Side chains at the interface between a nanobody and an ABM domain-containing protein

The target is an ABM domain-containing protein, with the sequence: MYAALVTLTIDPAQAPAAAAALMDDILPRIRSAPGFLTGYWLEPVDGRGFSMTVFETEEQAHAATPPAVGWTAPGVTIESVEFRRVAVAVP

The starting binder is a nanobody, with the sequence: QLQLVESGGGLVQAGGSMRLSCAASGSGTTVYGGWHRQAPGKQRELVAAINWLWTYYDDSVKGRFTISRDNTKNTVYLQMNSLKVEDTAVYYCARLKVSGSTETYWGQGTQVTVSS

Predicted complex (target, then binder):
Amino acid sequence: MYAALVTLTIDPAQAPAAAAALMDDILPRIRSAPGFLTGYWLEPVDGRGFSMTVFETEEQAHAATPPAVGWTAPGVTIESVEFRRVAVAVP
Amino acid sequence: QLQLVESGGGLVQAGGSMRLSCAASGSGTTVYGGWHRQAPGKQRELVAAINWLWTYYDDSVKGRFTISRDNTKNTVYLQMNSLKVEDTAVYYCARLKVSGSTETYWGQGTQVTVSS
């Protein structure tokens, strides 16, 4: 299992558009990606967002995660992307 | 090992179009394709990237350039429309192979020259 760790900034003036893009476009695409297992999109603090998505393989994690820092969706800018192997997972 | 063959490029008038190709040969398939460019006296910059779900474009090329991929040929394309003189650069293909480790492979570079 591999996790994709993403930090991002959210423009507060566009927060409703960002939430709509997440719920209506981004989540359905990621949930349908090959090897997707689970994901967490944390509530933003001071316009800073964080997500962790988990896939069966490293290749799947790379393939389903925005391919560059600076990638945007409505009101959202990707600040960092990191990939880590999941060493231990507990229900 | 992954070997990259870039094709396309050359001289074109402003407002014209051109398509670059980056075919990968060797074992395995890549999950990422990207195009970078380097103009004289400037640093290499990412222009466009693609993976299974997402595309990325630099703001300077949005609406004019389109990145795409053909998995059956293991090839990534950059369609460049409405070319401007400032698009003149050497364009480099980047491919990412993830197989136990993450490895980036670079093409040899392809000159694109846009004349006014």

The site spans target residues 26 to 34 and 58 to 72, and includes acidic Glu58 and Glu59, exposed backbone, and nonpolar Ile26, Ile30, Pro67 and Trp71. Numbering is sequential along each chain and follows no antibody scheme. All structures and binding outcomes here are computed predictions, not measurements.

The first trial puts phenylalanine in place of Asn51 in the binder's CDR2, and predicted affinity decreases sharply. Asparagine hydrogen bonds to the target backbone at His62, Ala63 and Thr65. A phenyl ring cannot make those bonds, and the variant has no reliable bound structure.

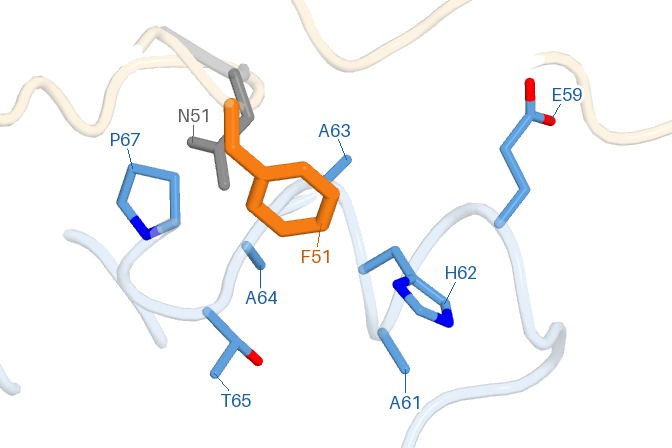
Phenylalanine (orange) in place of Asn51 (gray), overlaid on the earlier pose, with target residues including His62, Ala63 and Thr65 in blue. In every panel, a dashed line is a polar contact in that particular model; the discussion ignores those that don't recur across predictions.

With arginine in place of binder Asn51, predicted affinity again decreases steeply, and the binder's placement is uncertain. Arginine can donate hydrogen bonds but is much longer, so the position seems to need a side chain that is both short and polar.

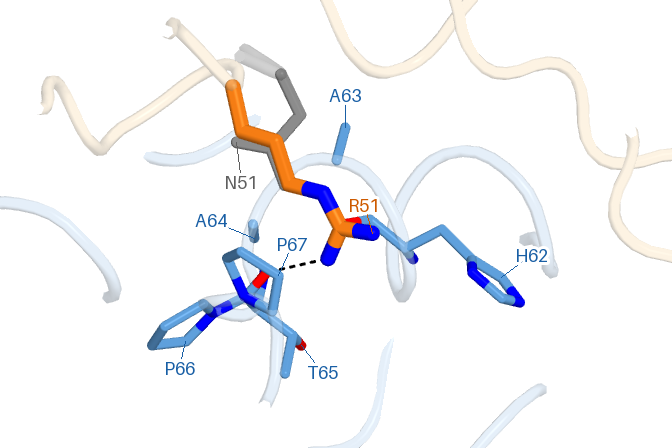
Arginine in place of Asn51, near target His62, Ala63 and Thr65.

Methionine in place of binder Trp54 brings a large decrease in predicted affinity. This CDR2 tryptophan lies against target residues including Ile26, Ile30, Pro66 and Trp71, and hydrogen bonds to the backbone of Ala64. Methionine yields no dependable complex, probably because it has neither the broad ring nor its NH donor.

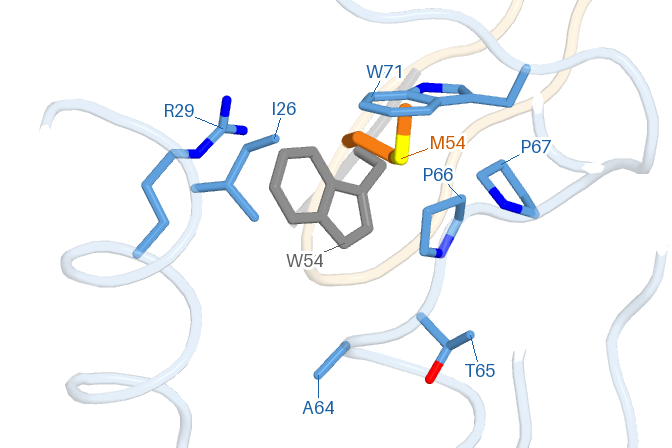
Methionine in place of Trp54, overlaid on the earlier pose, with target Ile26, Ala64, Pro66 and Trp71.

Next comes lysine in place of Thr102 in the binder's CDR3, and predicted affinity decreases. Threonine hydrogen bonds to target Glu58, while the lysine variant cannot be placed with confidence. A complementary charge apparently does not make up for losing the short hydroxyl side chain.

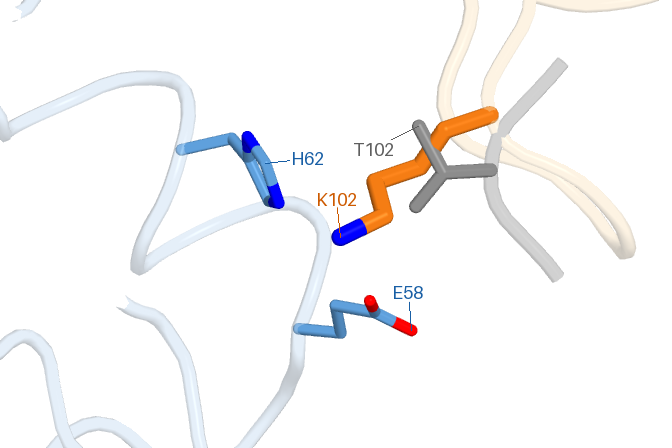
Lysine in place of Thr102, near target Glu58 and His62.

Alanine in place of binder Gly100 leaves predicted affinity essentially unchanged. This CDR3 glycine only grazes target Glu58, and alanine makes no lasting contact. The starting design is still the running best.

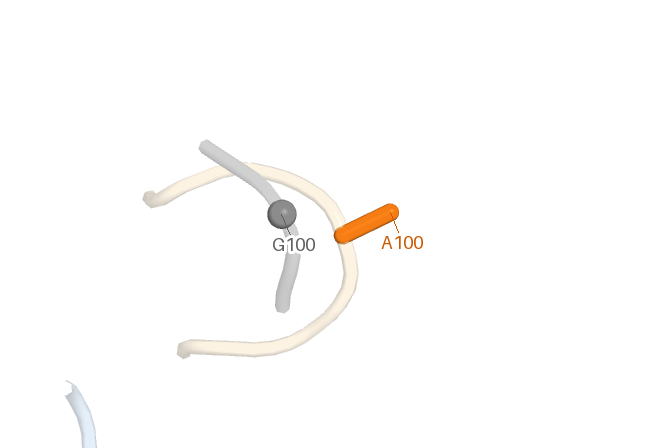
Alanine in place of Gly100, with no target residue close enough to show.

With arginine in place of Thr29 in the binder's CDR1, predicted affinity increases. Threonine hardly reaches target Glu59, whereas arginine rests against it and forms a salt bridge. Length and positive charge together probably explain the gain, and the change enters the running best.

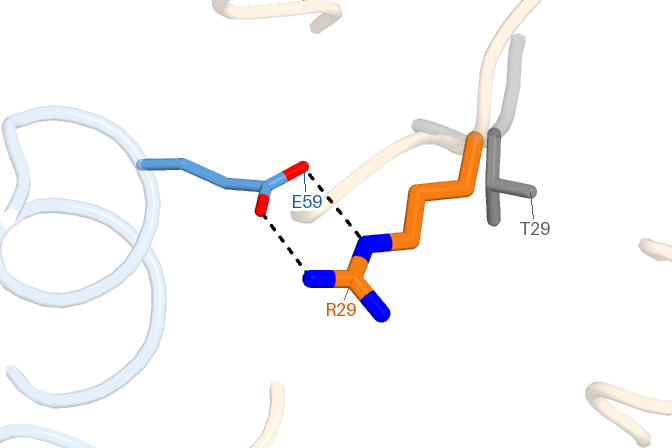
Arginine in place of Thr29, near target Glu59.

Tryptophan in place of binder Leu53 decreases predicted affinity greatly. This CDR2 leucine fits against target Arg29, Ile30, Ala33 and Ala64, while its backbone hydrogen bonds to target Arg29 and Ala63. The variant has no convincing pose, which suggests that the larger ring crowds this arrangement.

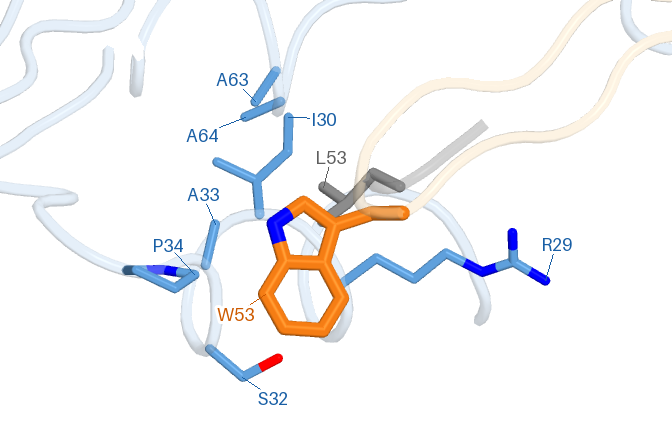
Tryptophan in place of Leu53, near target Arg29, Ile30, Ala33 and Ala64.

The next trial puts isoleucine in place of binder Val31, and predicted affinity decreases sharply. This CDR1 valine sits against target Glu59 and Ala63. Isoleucine is only a methylene larger, yet the bound arrangement becomes uncertain, so there may be very little spare room.

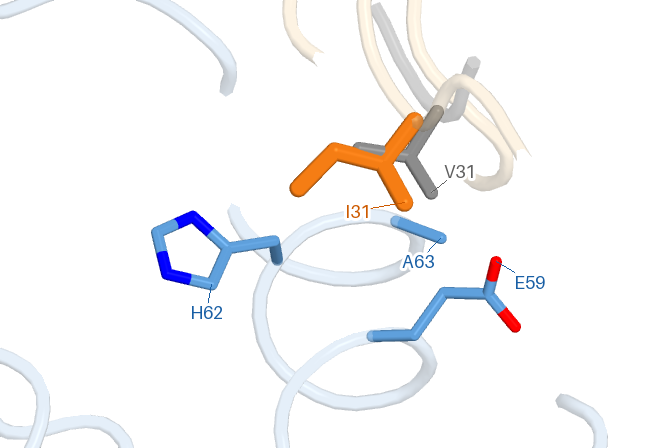
Isoleucine in place of Val31, overlaid on the earlier pose, with target Glu59, His62 and Ala63.

Glutamate in place of binder Tyr32 increases predicted affinity. Both side chains reach from CDR1 to target Pro67, and elsewhere binder Leu96 loses its packing against target His62. These contacts do not explain the gain. The running best now carries Glu32 along with Arg29.

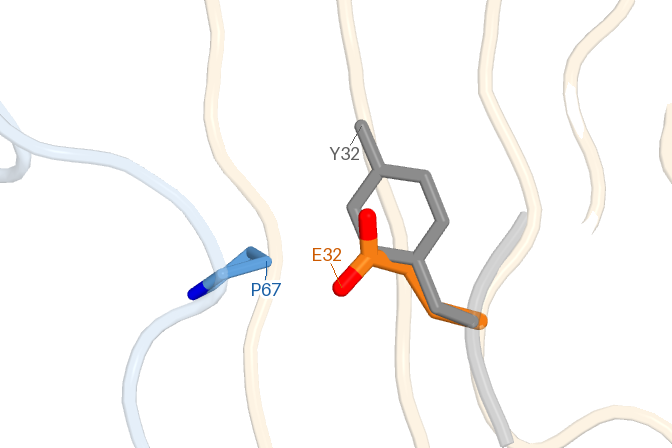
Glutamate in place of Tyr32, near target Pro67.

With isoleucine in place of binder Leu96, predicted affinity decreases. This CDR3 leucine now only brushes target His62, and isoleucine has no persistent contact. So faint a contact explains little, though branching nearer the backbone might alter the loop's shape.

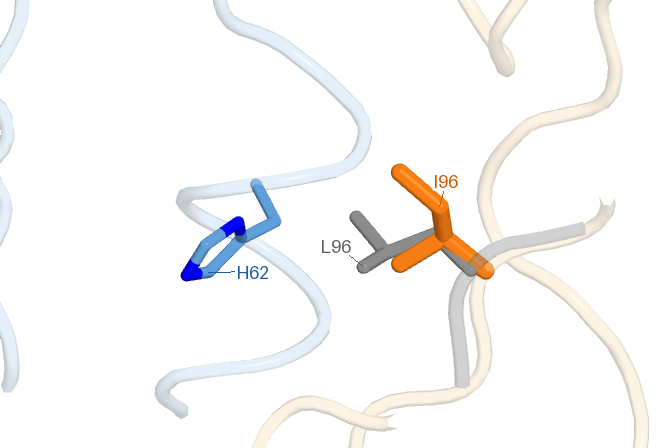
Isoleucine in place of Leu96, near target His62.

Arginine in place of binder Val98 produces a large decrease in predicted affinity. This CDR3 valine nestles against target Glu58, Glu59 and His62. Despite the acidic neighbours, arginine gives no trustworthy pose, suggesting that fit outweighs charge here.

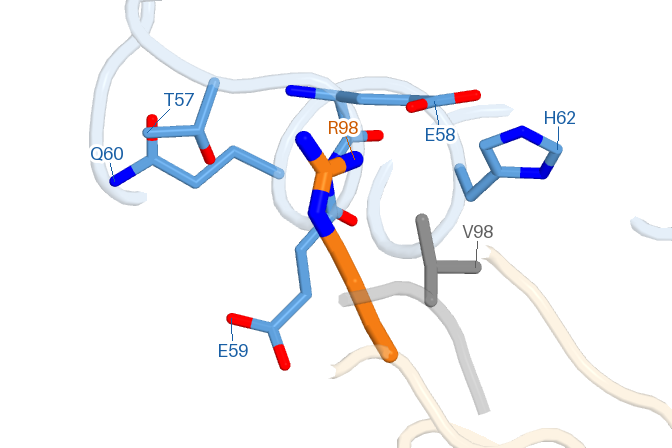
Arginine in place of Val98, overlaid on the earlier pose, with target Glu58, Glu59 and His62.

When glycine stands in place of binder Ser101, predicted affinity increases. Serine has no stable contact, but the glycine backbone hydrogen bonds to target Glu58, and binder Thr102 gains packing against target His62. Glycine's wider range of backbone angles may let CDR3 settle closer. The change joins the running best.

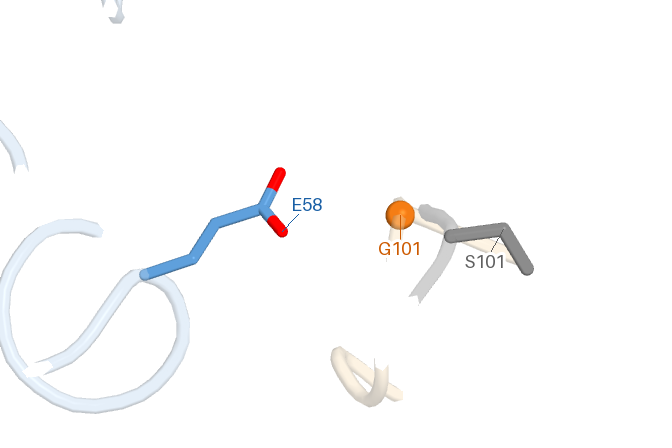
Glycine in place of Ser101, near target Glu58.

Histidine in place of binder Gly100 leaves predicted affinity about level. Glycine's marginal touch on target Glu58 gives way to no consistent contact, as it does with alanine. The running best keeps glycine.

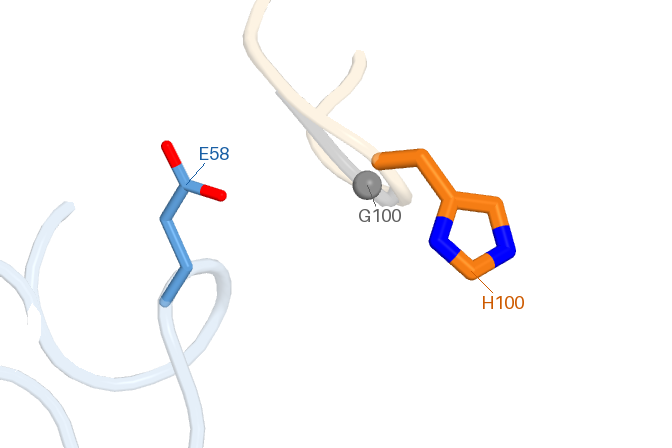
Histidine in place of Gly100, near target Glu58.

With glutamate in place of binder Val98, predicted affinity decreases steeply. Valine's packing against target Glu58, Glu59 and His62 gives way to an ill-defined complex. Repulsion may contribute, but since arginine also fares badly, the simpler inference is a need for a compact nonpolar side chain.

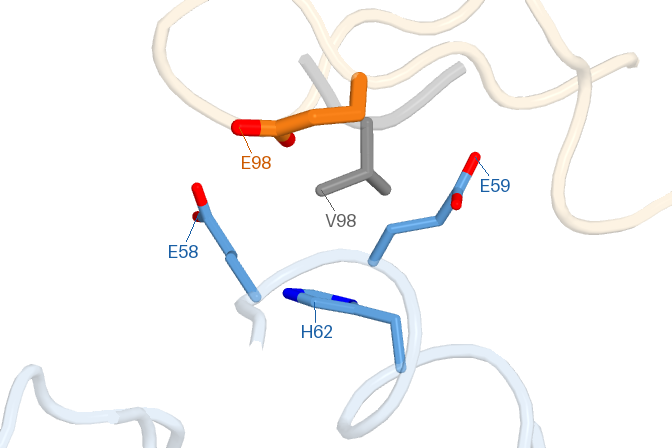
Glutamate in place of Val98, overlaid on the earlier pose, with target Glu58, Glu59 and His62.

Asparagine in place of Ala49 in the binder's CDR2 decreases predicted affinity. It keeps alanine's contact with target Pro67 and adds a hydrogen bond to that residue's backbone, but binder Tyr56 loses its own packing against the proline. The new bond seems to be worth less than the fit it disturbs.

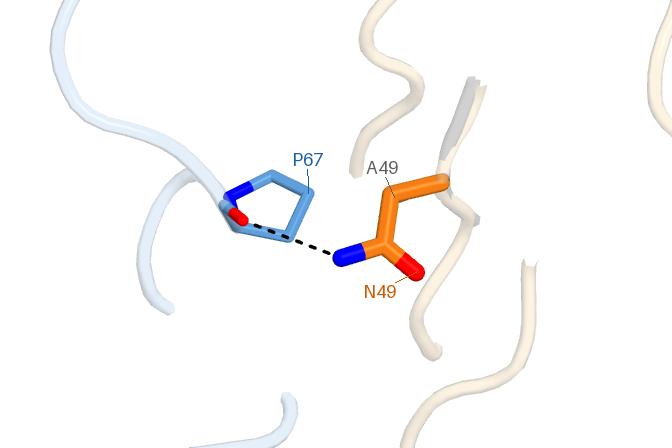
Asparagine in place of Ala49, near target Pro67.

Next is asparagine in place of the binder's Arg29, and predicted affinity decreases. The salt bridge to target Glu59 disappears, with no regular contact to replace it. Like threonine, asparagine is short and neutral, which supports the reading that reach and charge matter here.

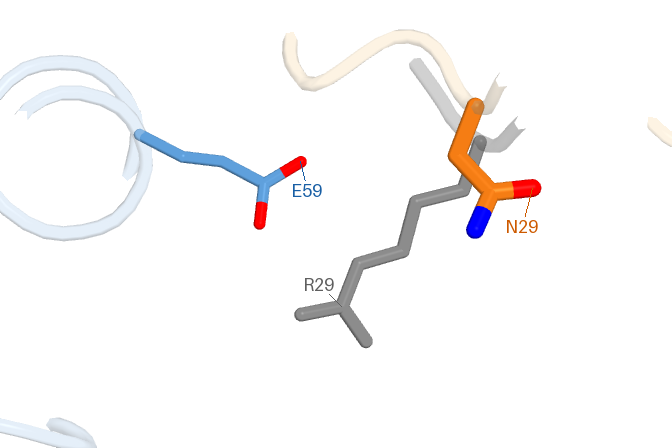
Asparagine in place of binder Arg29, near target Glu59.

With aspartate in place of binder Ala49, the decrease in predicted affinity is large. Aspartate touches target Pro67 as alanine does, but binder Tyr56 again loses that contact. Aspartate lacks asparagine's hydrogen bond and may put a negative charge near a backbone carbonyl, which could explain the heavier cost.

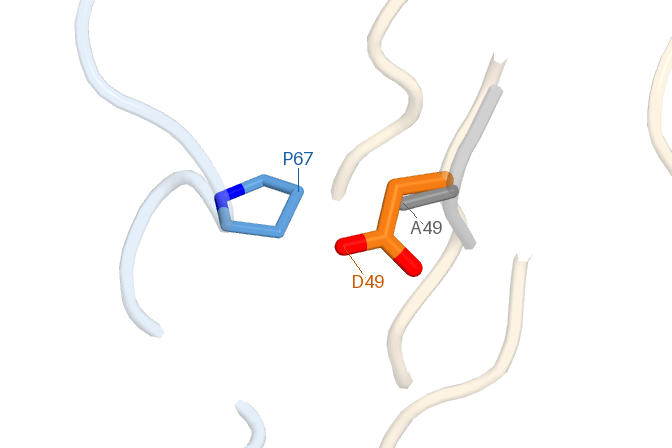
Aspartate in place of Ala49, near target Pro67.

Phenylalanine in place of Trp52 in the binder's CDR2 decreases predicted affinity. The smaller ring retains target Pro34 and Ala63 but no longer covers Glu59 and Gln60. Nearby, the backbone of target Ala63 gains a hydrogen bond with binder Leu53 and loses its bond with binder Asn51, while binder Tyr56 comes away from target Pro67. Tryptophan's breadth appears to support both its own packing and that of its neighbours.

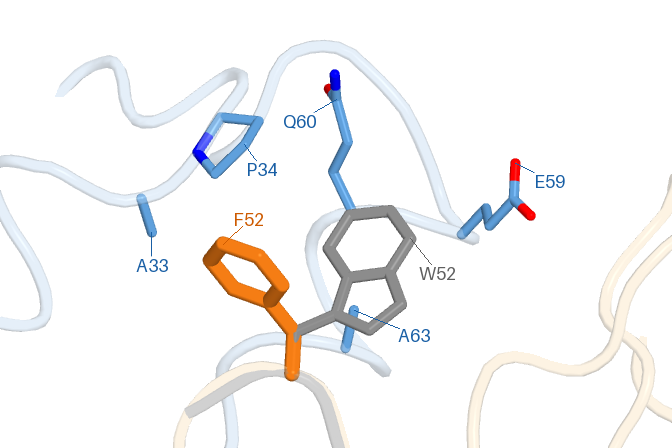
Phenylalanine in place of Trp52, near target Pro34, Glu59, Gln60 and Ala63.

The best design overall has arginine in place of Thr29, glutamate in place of Tyr32 and glycine in place of Ser101. Its predicted affinity is far above that of the start, and its interface is modelled with confidence.

Its sequence is: QLQLVESGGGLVQAGGSMRLSCAASGSGRTVEGGWHRQAPGKQRELVAAINWLWTYYDDSVKGRFTISRDNTKNTVYLQMNSLKVEDTAVYYCARLKVSGGTETYWGQGTQVTVSS

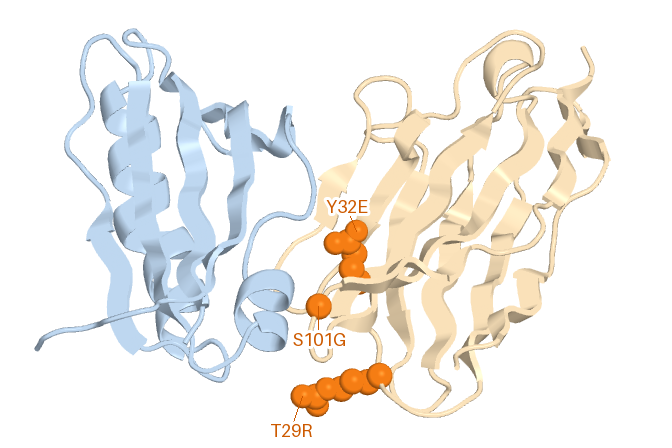
The whole final complex, with the target in pale blue, the binder in pale orange and the side chains that differ from the start as orange spheres.

Against this target, the predictions favor a binder built around a closely fitted CDR2. That means a small Ala49 beside target Pro67, a short polar Asn51 bonding to the target backbone, broad tryptophans at 52 and 54, and a medium-sized Leu53 between them. Along the target's acidic helix, they favor compact valines at binder positions 31 and 98, a long positive side chain at 29 to reach target Glu59, a flexible glycine at 101 to approach target Glu58, and threonine at 102. They also prefer binder Glu32 and Leu96, for less clear reasons, while position 100 tolerates both replacements tried.

The predictions weigh against extra bulk at binder positions 31, 49, 51 and 53, smaller side chains at 52 and 54, either charge at 98, and lysine at 102. Pairing charges with the target's glutamates appears to help where it adds a contact without displacing a side chain that already fits.